# Fitting a minibinder to a zinc finger CGNR domain-containing protein

An exposed strand edge beside a nonpolar helical surface poses two chemical problems: backbone groups need hydrogen-bond partners, and greasy side chains need shelter from water. The zinc finger CGNR domain-containing protein from Amycolatopsis presented such a site to a 73-residue minibinder. All structures here were modeled, so every effect on binding is a prediction rather than a measurement.

Target sequence: MTWEKDRPAAAEFHRVPAPLVPVFDFVNTLDARSFGGRSTSDDLADWLGEHTEDEAALAVRLRTALRQLTEANRDGTTKNPAGFAALAAELPLEARVRGLAPVDGGCRGRLEELLASVVIATADGSWARMKTCGAPDCQWVFYDHSKPRNARWCSTAGCGNRMKTRAYRARG

Starting binder: MSYQTVYVNLEFPTGLEINLRLRVAASEEGLADLRRFLKRFAKAATVKVGYEDSDDVDEYTVEDGELKPRKIR

Initially, the binder's second strand paired with the target's backbone at Leu93, while its first helix covered target Val97, Leu100, Val119, Ile120 and Ala123. Each round modified the current lead, meaning the best design so far. Residues below belong to the binder unless marked as the target's.

## Round 1: Ile18 to Gly, Arg23 to Phe

The predicted effect of this pair was strongly negative. On the second strand, Ile18 had covered target Val119 and Thr122, while Arg23 had paired with target Leu93 and formed a salt bridge to target Glu94. The variant could not be placed reliably. Lost packing, lost charge or glycine's flexibility could each have contributed.

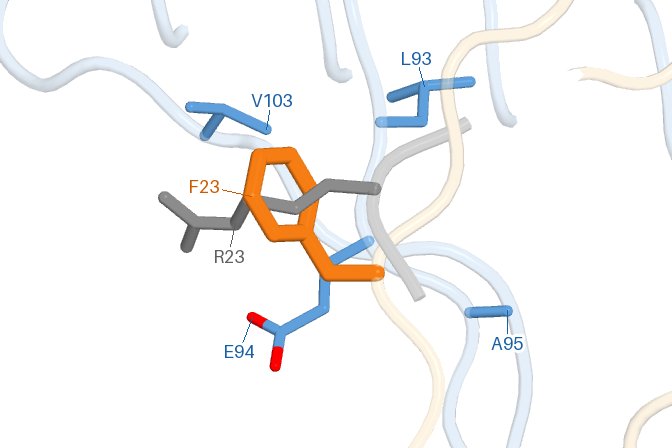
Arg23 to Phe near target Leu93, Glu94 and Val103, with the old side chain gray, the new one orange and target residues blue. These views use one predicted model apiece and draw its polar contacts as dashes; the text follows the consensus of the predictions, so the two can differ.

## Round 2: Gly15 to Leu

Predicted binding was essentially unchanged, and the starting design stayed. Gly15, at the beginning of the second strand, had made a backbone hydrogen bond to target Asn80. Leucine merely grazed that residue, apparently finding little to bury.

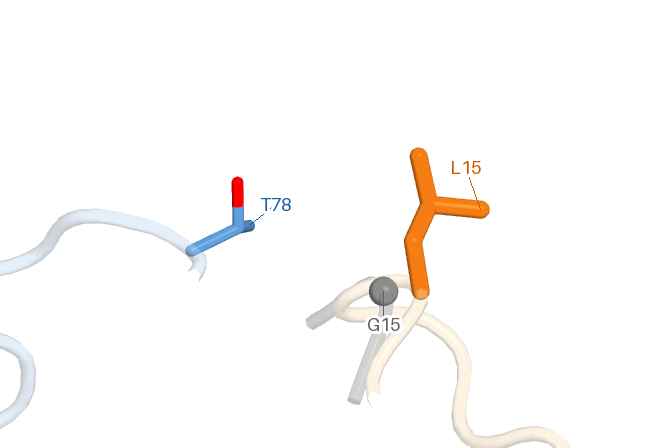
Gly15 to Leu beside target Thr78.

## Round 3: Leu10 to Phe, Leu22 to Arg

This variant greatly underperformed in silico. Position 10, on the first strand, lost its faint contact with target Val119. Leu22 had rested on target Leu93, whereas arginine reached target Ala95 and hydrogen-bonded to the backbone of target Arg96. The binder shifted, gaining some packing but losing backbone hydrogen bonds to target Thr78 and Asn80, probably a poor exchange.

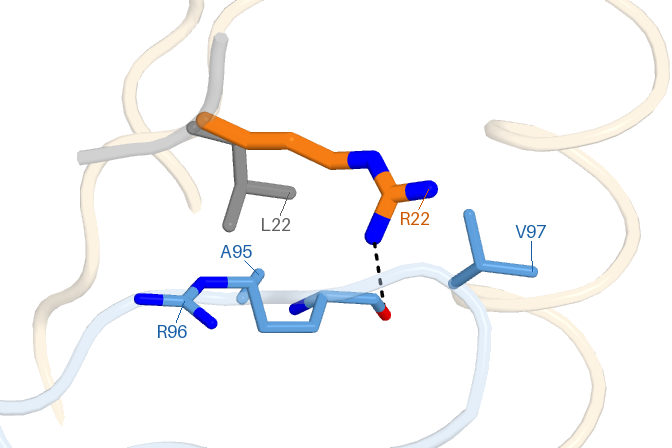
Leu22 to Arg near target Ala95, Arg96 and Val97, with the old binder superimposed on the new pose.

## Round 4: Leu20 to Arg, Arg21 to Leu

The swap was predicted to bind far more weakly. Within the second strand, Leu20 had contacted target Val119, and Arg21 had lain against target Ala89 and Pro92. No dependable binding arrangement emerged. Pointing a charge toward nonpolar surface is a plausible cause, though neither mutation was tested alone.

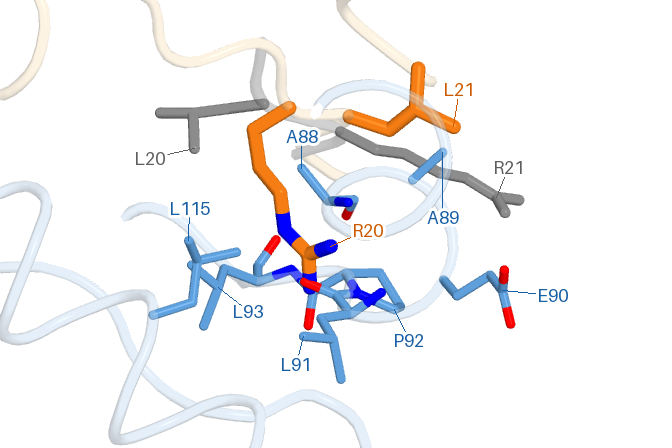
Leu20 to Arg and Arg21 to Leu, overlaid on the earlier pose near target Ala89, Pro92, Leu93 and Leu115.

## Round 5: Phe12 to Gln, Leu22 to Trp

These mutations were expected to reduce affinity sharply. Phe12, on the first strand, had covered target Thr122, and Leu22 had met target Leu93. The variant's placement was uncertain, so crowding by tryptophan and loss of the phenyl ring remained only possible explanations.

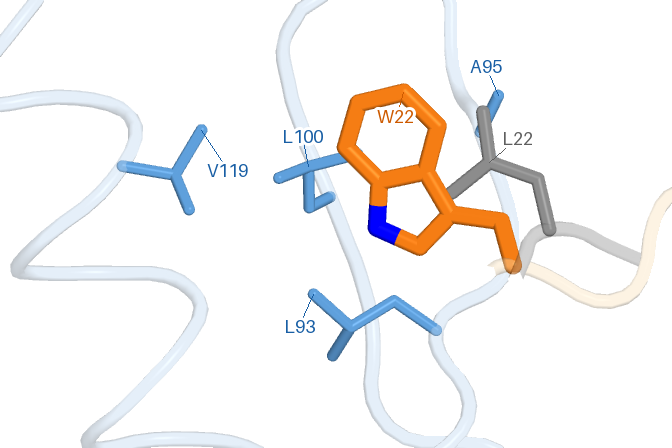
Leu22 to Trp among target Leu93, Ala95, Leu100 and Val119.

## Round 6: Asp33 to Asn

This mutation was expected to enhance affinity and entered the current lead. Aspartate, in the first helix, had only skimmed target Ala95, Arg96 and Val97. Asparagine settled against the first two and hydrogen-bonded to the backbone of the third. A neutral amide is cheaper to strip of water than a carboxylate and can also donate hydrogen bonds, which probably suited this edge.

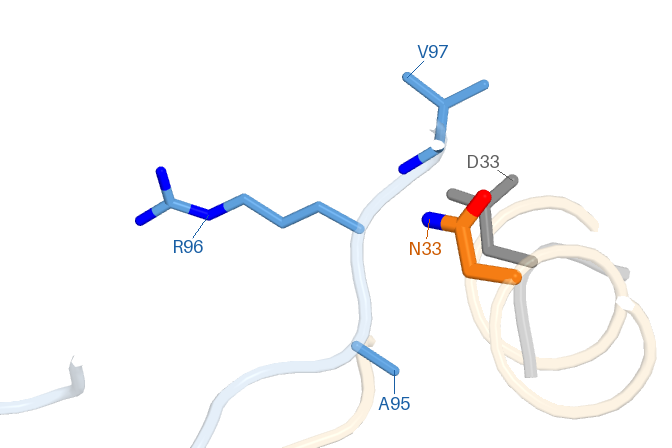
Asp33 to Asn beside target Ala95, Arg96 and Val97.

## Round 7: Thr14 to Asn, Glu52 to Asp

The predicted effect was neutral, and neither loop mutation was kept. Asn14 turned a marginal contact with target Thr78 into a backbone hydrogen bond, but Asn19 lost one to target Ala89, perhaps canceling the gain. Neither acid at position 52 engaged the target consistently.

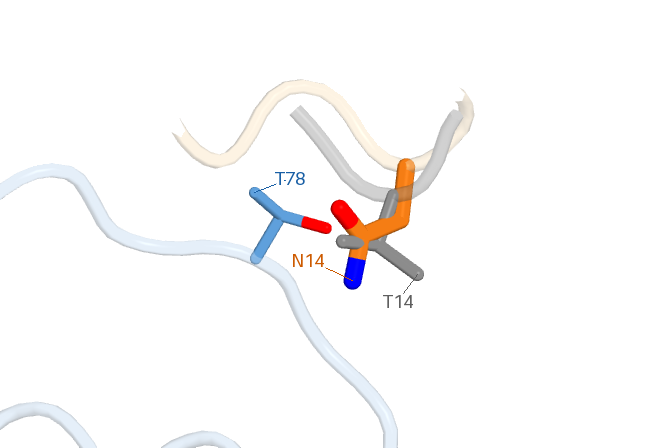
Thr14 to Asn next to target Thr78.

## Round 8: Gly15 to Tyr, Ile18 to Trp

This pair roughly matched the current lead in silico and was set aside. Position 15 remained peripheral. Trp18 retained isoleucine's contacts with target Phe84 and Val119, added target Leu115 and Val118, and hydrogen-bonded to target Thr122. The contacts did not explain why this broader coverage brought no gain.

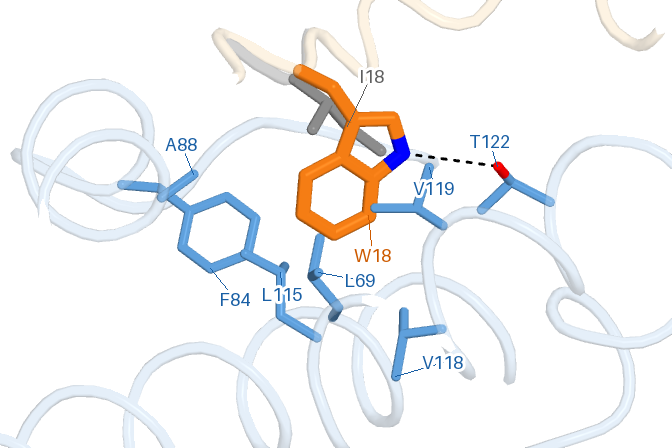
Ile18 to Trp among target Phe84, Leu115, Val118, Val119 and Thr122.

## Round 9: Arg21 to Met, Arg23 to Lys

Expected affinity held steady, so both arginines stayed. The replacements preserved the packing and the backbone pairing with target Leu93 and Ala95. Lys23 gave up the salt bridge to target Glu94 but also avoided the like charge of target Arg96, possibly an even trade.

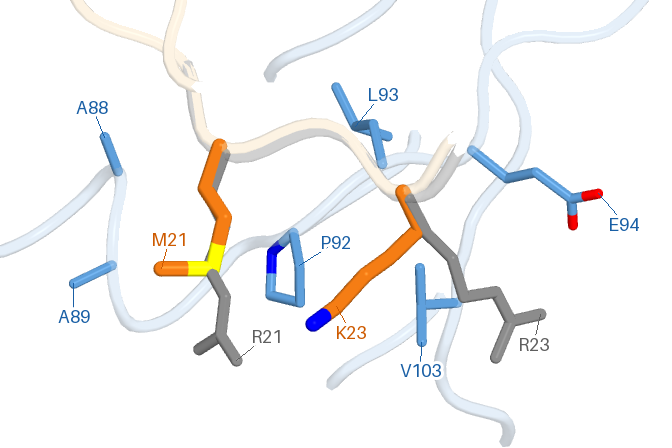
Arg21 to Met and Arg23 to Lys along target Ala89, Pro92, Leu93, Glu94 and Val103.

## Round 10: Leu31 to Glu, Gly50 to Ser

The variant outperformed the current lead in silico and replaced it. Neither position, in the first helix and third strand respectively, had lasting target contact before or after. Elsewhere, Phe12 and Ala44 gained packing against target Ala123, and Phe41 against target Ile120. An indirect effect through the binder's fold was possible but unproven.

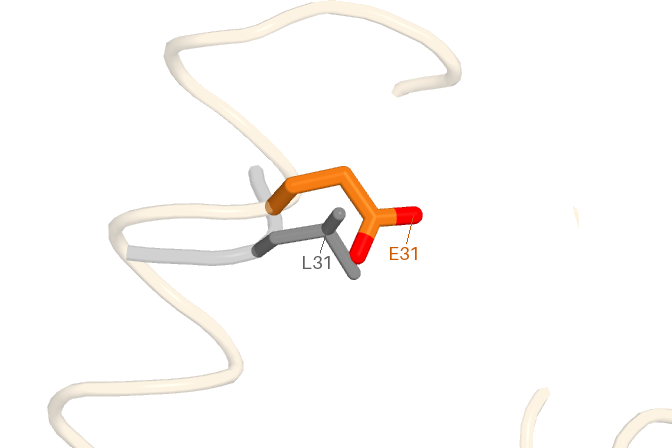
Leu31 to Glu, with no target residue near enough to show.

## Round 11: Asn19 to Asp

Predicted affinity scarcely moved, and asparagine was retained. Both residues lay against target Ala85 from the second strand. Aspartate added a backbone hydrogen bond with target Ala89, a bond that did not involve its charged side chain.

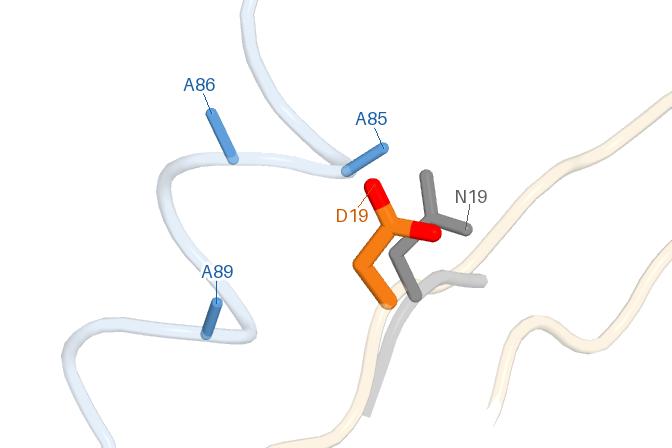
Asn19 to Asp near target Ala85, Ala86 and Ala89.

## Round 12: Tyr3 to Arg, Ile18 to Leu

This design was predicted to bind more weakly. On the first strand, Arg3 replaced a glancing contact with target Glu94 by a salt bridge. Leu18 kept target Val119 and added target Phe84, while Ala44 lost target Ala123. These mostly attractive changes left the result unexplained, although leucine generally favors strands less than isoleucine does.

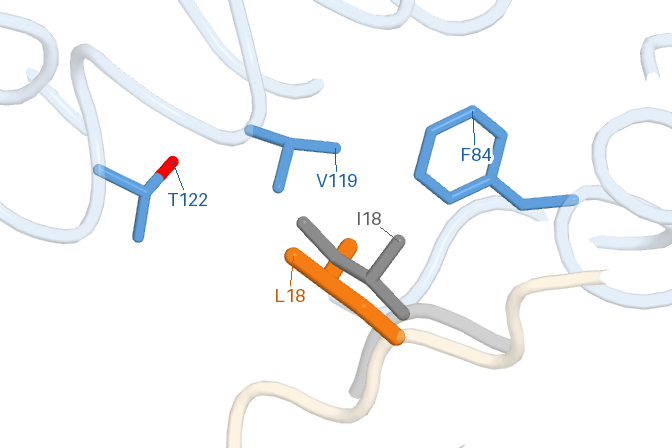
Ile18 to Leu among target Phe84, Val119 and Thr122.

## Round 13: Asn19 to Val, Arg23 to Tyr

The pair made no appreciable difference in silico and was not adopted. Val19 still met target Ala85. Tyr23 lacked the salt bridge to target Glu94 but lay against target Pro92 and Val103, pairing with the backbone of target Leu93 and Ala95. Positive charge therefore seemed dispensable here.

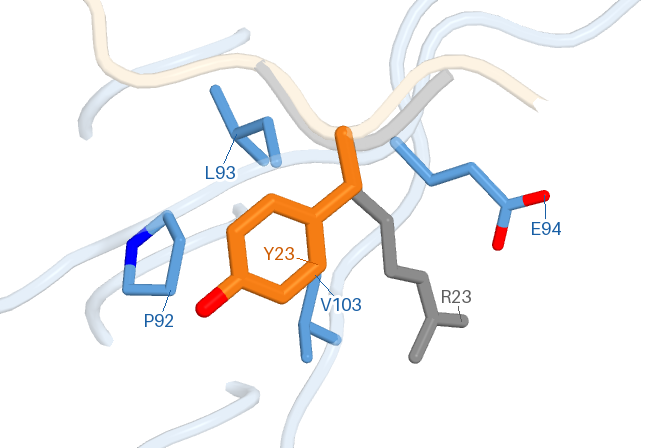
Arg23 to Tyr beside target Pro92, Leu93, Glu94 and Val103.

## Round 14: Tyr3 to Glu, Asn19 to Phe

Binding was predicted to be comparable, leaving the current lead in place. Glu3 brought a like charge near target Glu94, and Asn33 lost its hydrogen bond to target Val97. Phe19 extended its position's coverage from target Ala85 to target Ala89, which may have compensated.

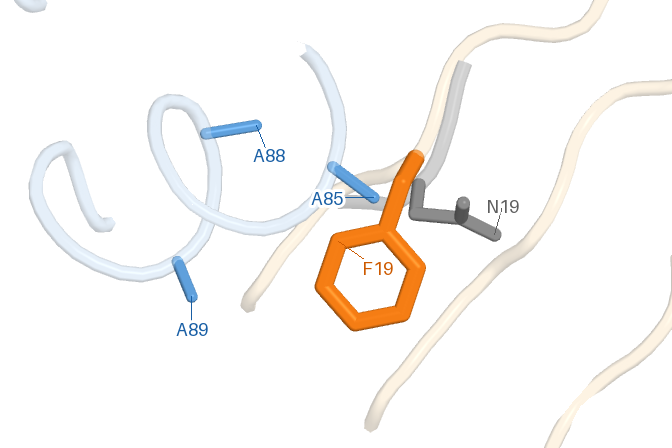
Asn19 to Phe over target Ala85, Ala88 and Ala89.

## Round 15: Phe12 to Ala, Phe41 to Tyr

Together these had a negative predicted effect. Alanine surrendered most of Phe12's contact with target Thr122 and Ala123. Tyr41, in the first helix, still covered target Val119, Ile120 and Ala123, but brought a hydroxyl to that nonpolar patch. Either change could have been costly.

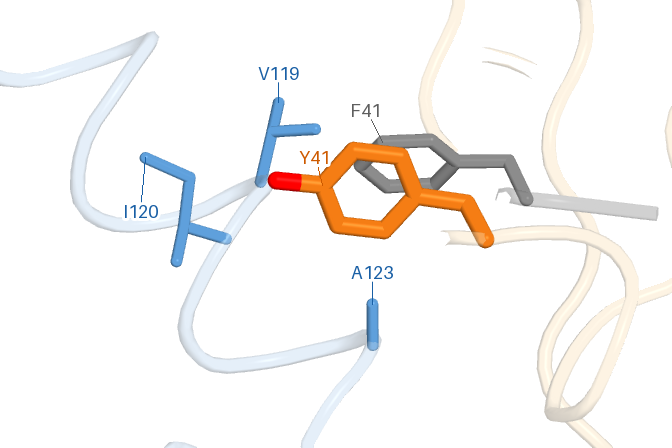
Phe41 to Tyr against target Val119, Ile120 and Ala123.

## Round 16: Phe41 to Val, Asp58 to Tyr

The variant was predicted to bind more tightly and became the current lead. Valine withdrew from target Ile120 and only brushed target Val119 and Ala123. Position 58, on the fourth strand, stayed outside the interface. Meanwhile Tyr3, Leu16 and Glu17 gained packing against target Glu94, Phe84 and Ala85, respectively. The binder may have settled differently, but neither mutation could be credited alone.

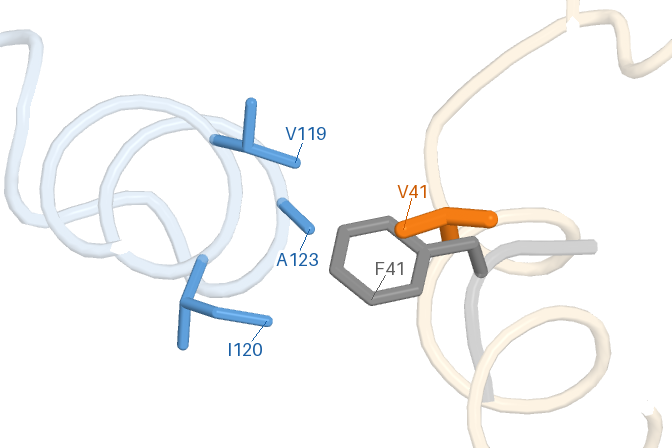
Phe41 to Val near target Val119, Ile120 and Ala123.

## What the predictions favor

The round 16 design was best overall and greatly outperformed the start in silico, carrying Glu31, Asn33, Val41, Ser50 and Tyr58.

Final binder: MSYQTVYVNLEFPTGLEINLRLRVAASEEGEANLRRFLKRVAKAATVKVSYEDSDDVYEYTVEDGELKPRKIR

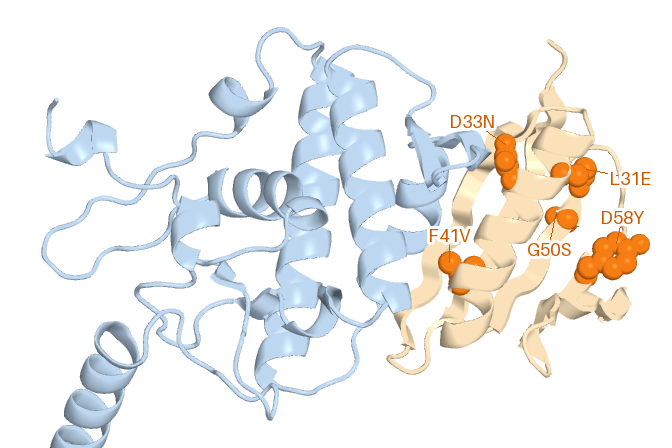
The final complex, with the target pale blue, the binder pale orange and side chains differing from the start as orange spheres.

The predictions favor a strand whose backbone at positions 19, 21 and 23 pairs with target Ala85, Ala89, Leu93 and Ala95. These positions tolerated varied side chains. Nonpolar Phe12, Leu16, Ile18, Leu20, Leu22 and Phe37 supplied the packing, notably around target Phe84, Leu93, Leu100, Val119 and Thr122. The clearest single preference was a neutral amide over an acid at position 33, while position 41 did not need an aromatic ring.

The predictions argue against arginine at 20 or 22, tryptophan at 22, glycine at 18, and small or polar residues at 12, although each warning came from paired mutations. They favor keeping the strand paired and its nonpolar face intact over simply adding bulk or salt bridges.